Q: The target is the RWD domain-containing protein from Hymenolepis diminuta.

Target sequence: MSLLEFEMVGIKSAIESEDQMQYEYVDDTSSQFVIQRVFARPVTYIFHIPSNYPREIPTFQYIGEEARLVNSVNAFPDTDRTLTRLFLRVIFLDYLRYNIPFPDCFMAIDPIFYLYLQNQYESSTE

Starting minibinder: MEEELRKILEKYKRRMSEAKSVKEIYSVMREFLKQAFKLLKEYPDQVIASIEEMQELKYKYVKEVMERQ

Predicted structure:
């Protein structure tokens, strides 16, 4: 089982348990992972997975939001080299934007990074 | 307190080995993490090591479930 296959299993399991943003799968392939957020204004997130992943890191783009979200995600340190961490960072900003607590369904896919995100945003939202 | 963490780790290792699906494996991992995070402030190195050990088991058991299909 490749690293990418394992990450996708975890991400899909977390999305199935999530019930606030109502993320839905649109497509996944070896080069793309696509989800749609149904809550509020619908947005499509497209994660581009390079063919030599994990040597090169994934990128994301979205339809329906301004460059401000992209800039916020890109400001994170180099420790975000995995698809899982990019995914968590992107979707975490949705919860922060709408003032919804970050749910524990994402905890098990990267427990240490989950704690890092929680600590960063708890200090900024208090 | 070190004995408390060992008991937690052994309990959730057993539960994870008994899980029959990916959903069950991740549910067991989440329940373990909720207990382990309570001890993180007092025993940070030991809790981190326990989380890493459970992460390895999660990978192992997810791989086994996926290979049965």
């Amino acid at each position: 089982m490749s690293l990418l296959e394992f990450e996708m299993v975890g991400i899909k399991s977390a999305i199935e348990s999530e019930d606030q943003m109502q993320y839905e799968y649109v497509d996944d392939t070896s080069s793309q992972f696509v989800i749609q957020r149904v809550f509020a204004r619908p947005v499509t997130y497209i994660f581009h997975i390079p063919s030599n992943y994990p040597r090169e890191i994934p990128t994301f783009q979205y339809i329906g939001e301004e460059a401000r979200l992209v800039n916020s995600v890109n400001a994170f340190p180099d420790t975000d080299r995995t698809l899982t961490r990019l995914f968590l960072r992107v979707i975490f900003l949705d919860y922060l934007r709408y003032n919804i607590p970050f749910p524990d369904c994402f905890m098990a896919i990267d427990p240490i990074f989950y704690l890092y995100l929680q600590n960063q945003y708890e200090s900024s939202t208090e | 307190m070190e004995e408390e963490l060992r008991k937690i780790l052994e309990k959730y290792k057993r539960r994870m080995s008994e899980a029959k699906s990916v959903k069950e494996i991740y549910s067991v991992m989440r329940e373990f993490l909720k207990q382990a995070f309570k001890l993180l402030k007092e025993y940070p190195d030991q809790v981190i090591a326990s989380i890493e050990e459970m992460q390895e088991l999660k990978y192992k058991y997810v791989k086994e479930v996926m290979e049965r299909q």

A: The structures here are computed, and every effect on binding is a prediction rather than a measurement.

Q: With Y to F at position 26 and I to M at position 48, is the binder tighter or looser?

A: Neither; predicted affinity is about the same, so the starting design remains the current lead. F26 rests against target G10, A108 and I109 just as the tyrosine does, suggesting the hydroxyl is dispensable. M48 reaches target I112, which I48 only grazes, without a net gain.

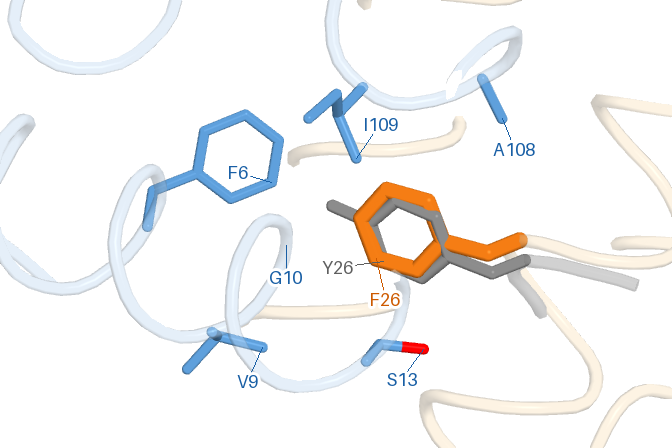
Y to F at position 26 near target G10, A108 and I109, with the old side chain gray, the new orange and target residues blue. Throughout, dashed lines are the polar contacts of just the one model drawn; some don't hold up in repeat predictions, and the text doesn't count them.

Q: What happens to binding with I to L at position 48 and K to W at position 58?

A: Predicted binding decreases sharply. In the current lead, K58 hydrogen-bonds to the backbone of target A108, and a rigid indole may fit poorly there. The mutant cannot be placed reliably on the target, so that remains a guess.

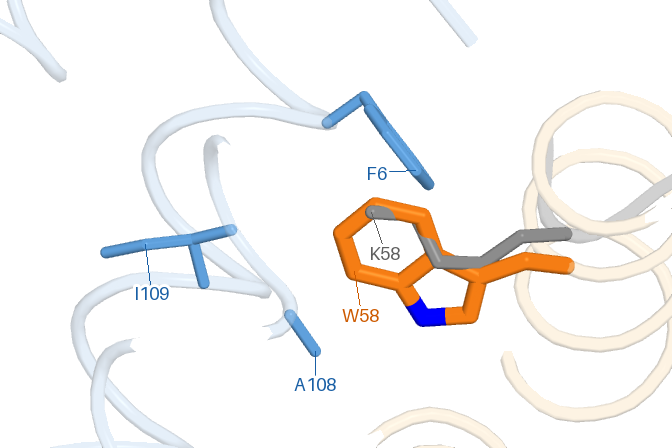
K to W at position 58, with target F6, A108 and I109.

Q: How do Y to A at position 26 and K to A at position 34 affect binding strength?

A: Predicted strength decreases. The binder gives up both its ring against target G10, A108 and I109 and its salt bridge to target D104. Neither alanine makes steady contact, and either loss could matter.

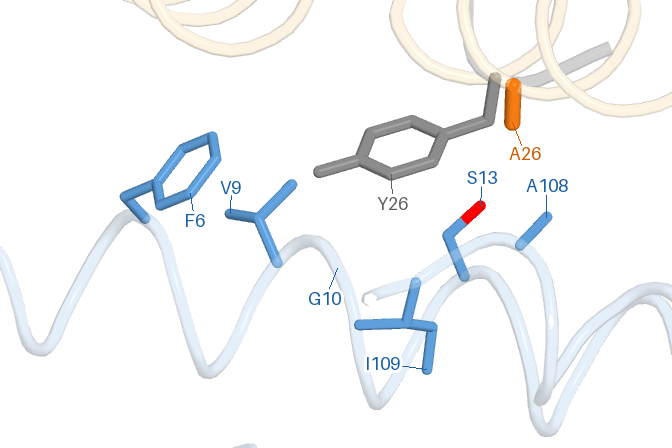
Y to A at position 26, with target G10, A108 and I109.

Q: Do E to D at position 2 and K to R at position 58 make it tighter or looser?

A: Tighter, by prediction, and this mutant becomes the current lead. R58 keeps the hydrogen bond to the target's A108 backbone and also leans on target F6, where its broad guanidinium group may suit the ring. Position 2 has no steady contact either way, though the edits are not tested separately.

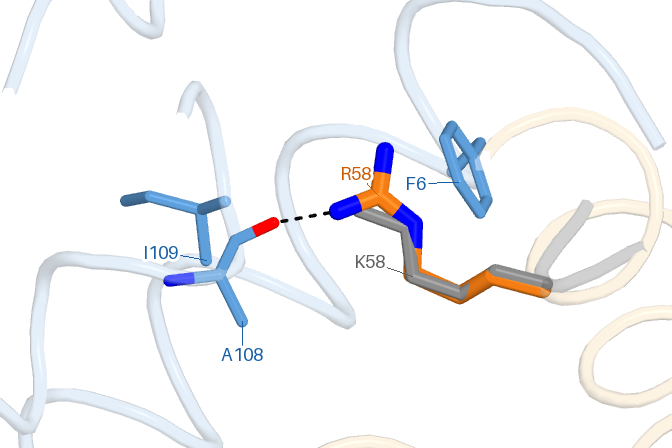
K to R at position 58, with target F6, A108 and I109.

Q: What happens with R to D at position 30, K to V at position 34 and K to N at position 63?

A: Modelled binding decreases sharply, and no dependable complex emerges. The current lead sets R30 and K34 against target D104, and K63 against target M1. Replacing the basic pair with an acid and a valine plausibly turns attraction to D104 into repulsion.

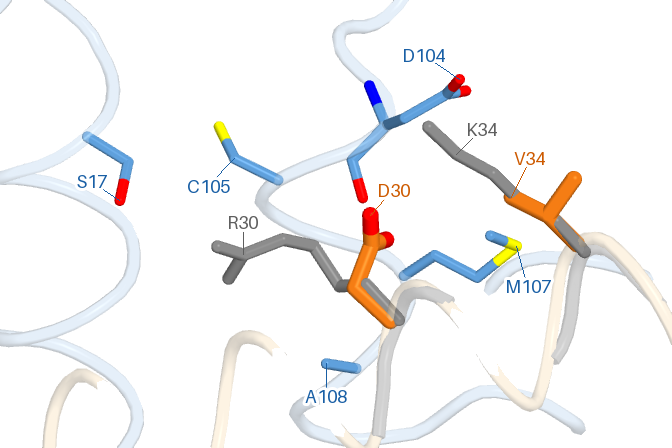
R to D at position 30 and K to V at position 34, near target D104.

Q: What is the impact of Y to H at position 26, F to Y at position 37 and Q to H at position 55?

A: Computed binding strength decreases. H26 gains a hydrogen bond to target S13 but loses I109. Y37 retains target M107 and L115, while H55 only skims P111, where the glutamine sits snugly. The new polar bond may not repay the lost packing.

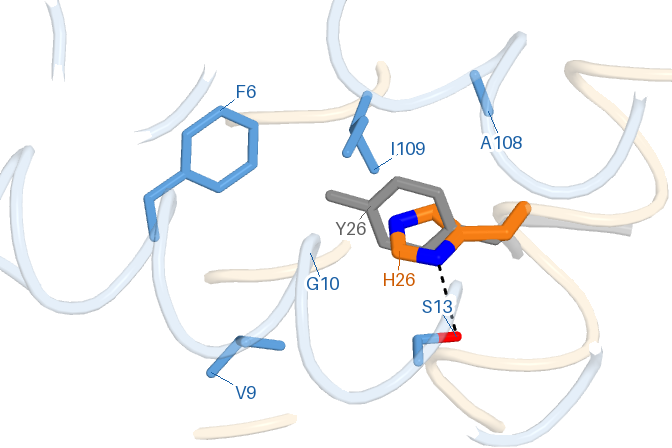
Y to H at position 26, with target S13, A108 and I109.

Q: Is a mutant with L to Q at position 33, F to V at position 37 and Q to N at position 55 tighter or looser?

A: Looser, in the prediction. Q33 hydrogen-bonds to the target's M107 backbone but leaves A108. V37 keeps target L115 and loses M107, while N55 still meets P111. A polar amide and a shorter side chain probably cover this hydrophobic patch less well.

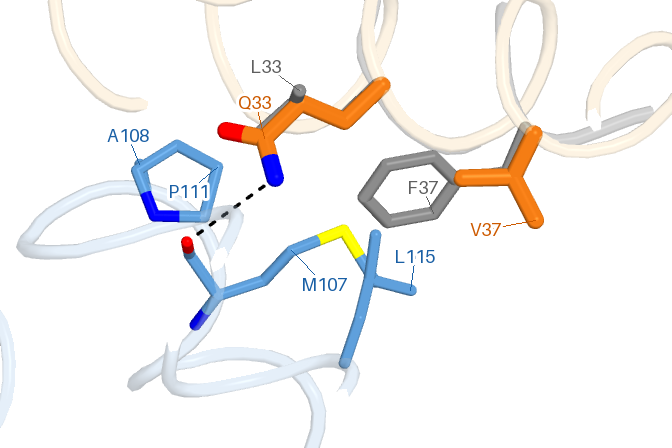
L to Q at position 33 and F to V at position 37, near target M107, P111 and L115.

Q: What happens with R to L at position 30, F to Y at position 37 and R to H at position 58?

A: Binding is expected to decrease. L30 still touches target D104 but offers no positive charge, and Y37 slips off target M107. H58, perhaps too short, loses target F6 and the bond to the A108 backbone.

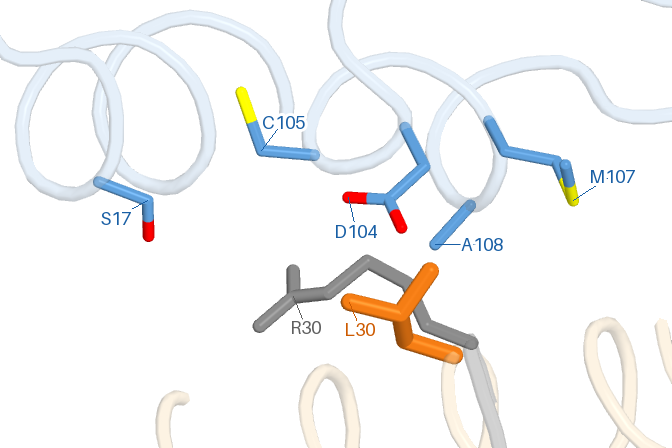
R to L at position 30, with target D104 and M107.

Q: How do L to A at position 33, I to V at position 51 and M to R at position 66 affect binding strength?

A: Predicted strength increases, making this the current lead. A33 gives up target A108 but keeps M107 and P111, V51 adds I112 to P111, and R66 takes over the contact with V9. Binder M29 and F37 now reach target P111, with F37 also meeting I112, although binder Q55 eases away from P111. Smaller side chains may let the helices settle closer, but no single edit can be credited.

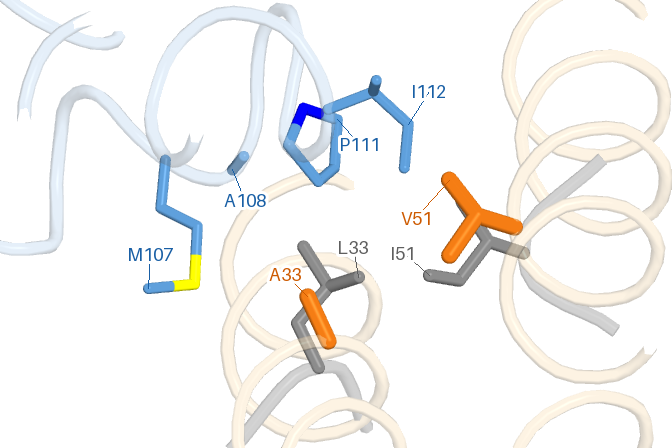
L to A at position 33 and I to V at position 51, near target M107, P111 and I112.

Q: Tighter or looser with Y to L at position 26 and R to K at position 66?

A: Neither; modelled affinity roughly matches the current lead, which stays. L26 keeps target A108 and trades G10 and I109 for S13, while K66 only brushes V9. Binder R58 loses its bond to the target's A108 backbone, but binder Q55 bonds to the A108 and I109 backbone, perhaps compensating.

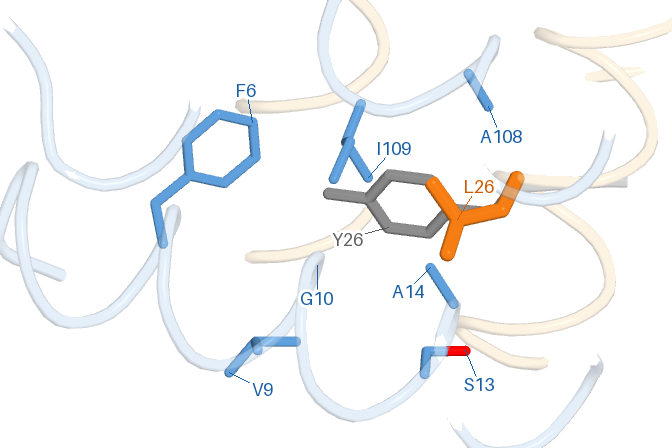
Y to L at position 26, with target G10, S13, A108 and I109.

Q: What happens with A to L at position 33, V to I at position 51 and R to K at position 58?

A: Predicted binding decreases. All three restore starting residues. L33 regains target A108, but I51 loses I112 and binder M29 leaves P111. K58 keeps only the A108 backbone bond, whereas R58 also engages target F6 and I109. This fits the idea that bulk at 33 and 51 holds the binder off.

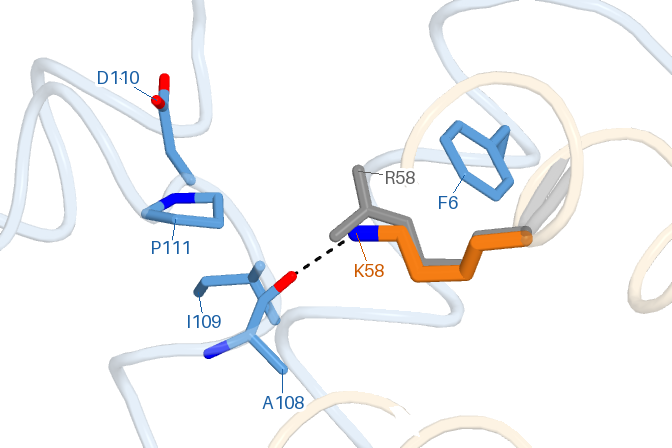
R to K at position 58, with target F6, A108 and I109.

Q: What is the impact of R to K at position 30, A to M at position 33 and F to V at position 37?

A: Computed binding strength decreases. K30 adds a salt bridge to target D104, and M33 keeps the alanine's partners. V37, however, holds only target L115, abandoning M107, P111 and I112. Losing the ring probably outweighs the added charge pair.

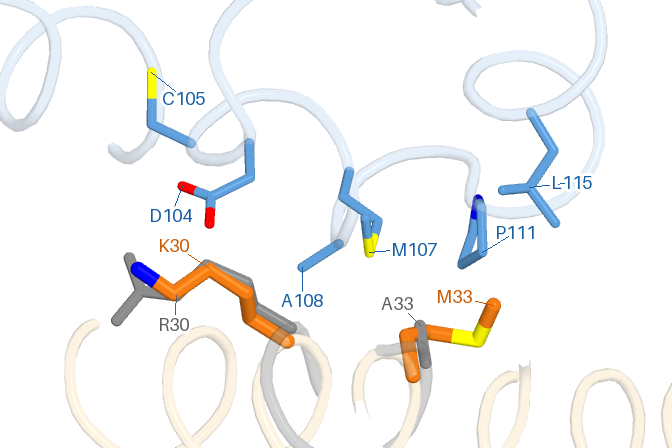
R to K at position 30 and A to M at position 33, near target D104, M107 and P111.

Q: Tighter or looser with M to A at position 29, K to E at position 34 and Y to A at position 59?

A: Far looser, as modelled. E34 puts a negative charge beside target D104 in place of the salt bridge. A29 loses target P111 and most of its contact with A108. A59 keeps target F6 but neither touches M1 nor bonds to its backbone, so the damage may be widely shared.

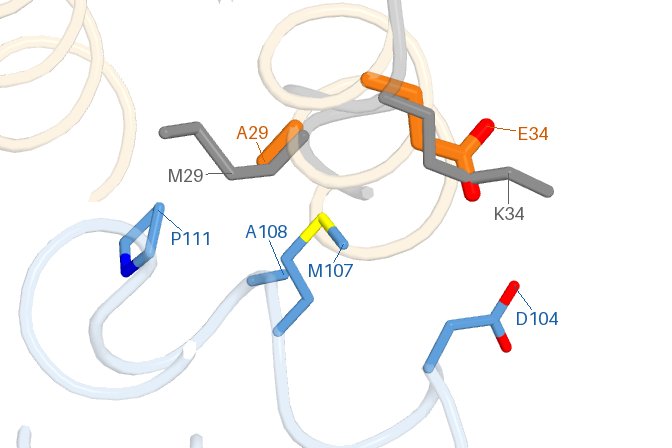
K to E at position 34 and M to A at position 29, near target D104, A108 and P111.

Q: What happens with K to Y at position 34, Q to Y at position 55 and R to W at position 58?

A: Expected binding decreases sharply, with no trustworthy docked structure. The edits remove the lysine paired with target D104 and the arginine bonded to the target's A108 and I109 backbone. Large rings at 55 and 58 might also crowd the interface.

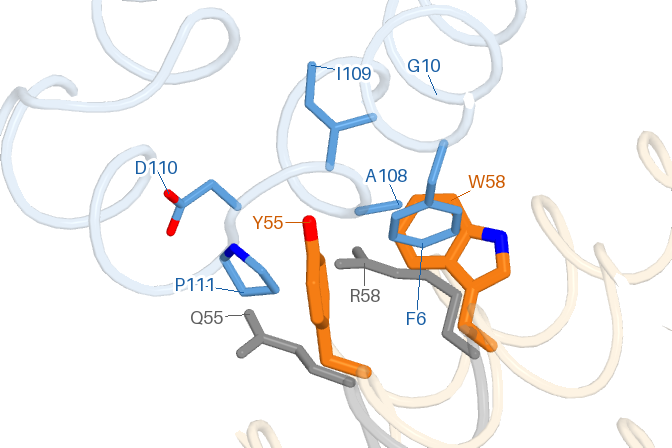
R to W at position 58 and Q to Y at position 55, near target F6, I109 and P111.

Q: How do K to P at position 23, R to W at position 30 and K to Q at position 34 affect binding strength?

A: Predicted strength decreases greatly. W30 adds contact with target M107 and bonds to the D104 backbone, while Q34 replaces the salt bridge with a neutral hydrogen bond. Neither offers D104 a positive charge. P23 loses a faint contact with target S13 and may distort the binder's second helix.

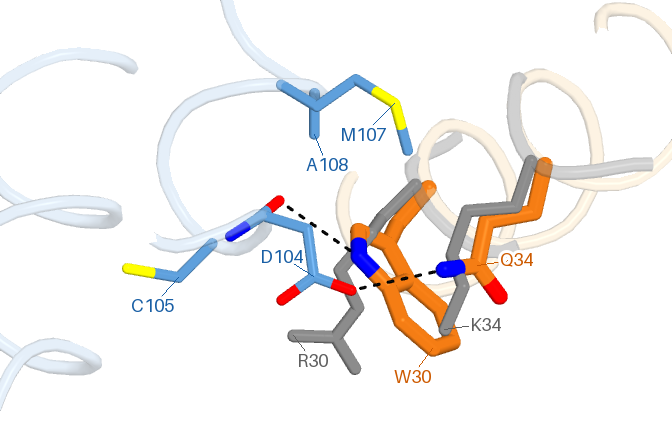
R to W at position 30 and K to Q at position 34, near target D104 and M107.

Q: Tighter or looser with Y to K at position 59 and V to A at position 62?

A: Far looser, by prediction. Both new residues touch target F6, but both lose M1, and the tyrosine's bond to its backbone disappears. Binder R66 also leaves target V9. Covering the target's N-terminus appears important.

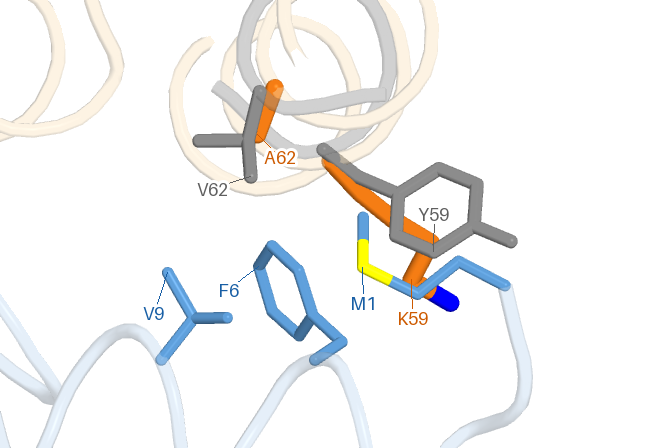
V to A at position 62 and Y to K at position 59, near target M1 and F6.

Q: What happens with V to A at position 22 and I to A at position 48?

A: Modelled binding decreases. A22 scarcely reaches target V9, where the valine sits firmly, and A48 loses a light touch on target I112. Binder R58 also comes off target F6. Even small hydrophobic contacts at the edges seem to contribute.

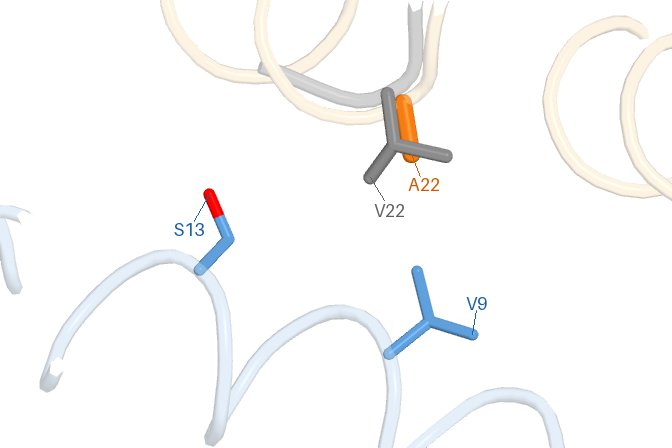
V to A at position 22, with target V9 and S13.

Q: What is the impact of Q to E at position 55 and R to K at position 58?

A: Predicted binding strength is essentially unaffected, and the current lead stays. E55, like the glutamine, lies lightly against the target near P111. K58 now keeps target F6 and bonds to the A108 and I109 backbone, so lysine can apparently serve in this setting.

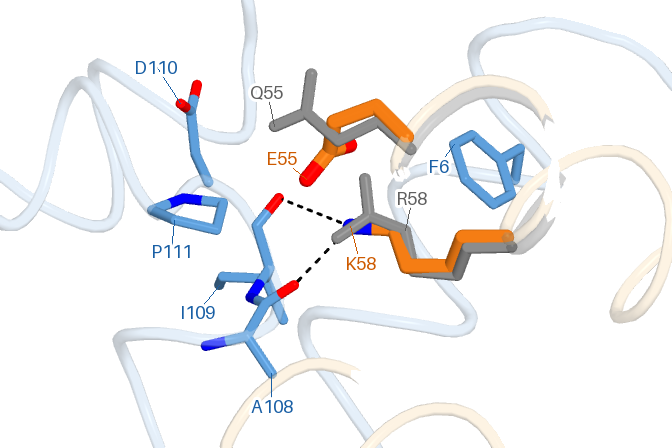
R to K at position 58 and Q to E at position 55, near target F6, A108 and I109.

Q: Which design is best overall?

A: The current lead, predicted to bind far better than the start, with a confidently modelled interface. It carries E to D at position 2, L to A at 33, I to V at 51, K to R at 58 and M to R at 66.

Final sequence: MDEELRKILEKYKRRMSEAKSVKEIYSVMREFAKQAFKLLKEYPDQVIASVEEMQELRYKYVKEVRERQ

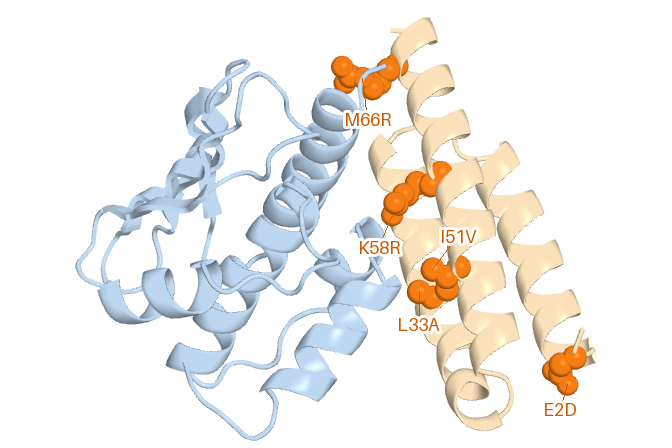
The whole final complex, with the target pale blue, the binder pale orange and side chains that differ from the start as orange spheres.

Q: What does this target want from a binder?

A: The predictions favor hydrophobic cover of the target's M107, A108, P111, I112 and L115, supplied by binder M29 and F37 with small residues at 33 and 51. They favor positive charge at 30 and especially 34, facing target D104, and a long basic side chain at 58 to reach the target's A108 and I109 backbone. Binder Y59 and V62 cover target M1 and F6, V22 covers V9, and position 26 accepts tyrosine, phenylalanine or leucine.

They disfavor acids facing D104, rings at 58, valine or tyrosine at 37, proline at 23, and trimming the side chains over M1. Because every mutant combines edits, these preferences are inferred from groups of changes.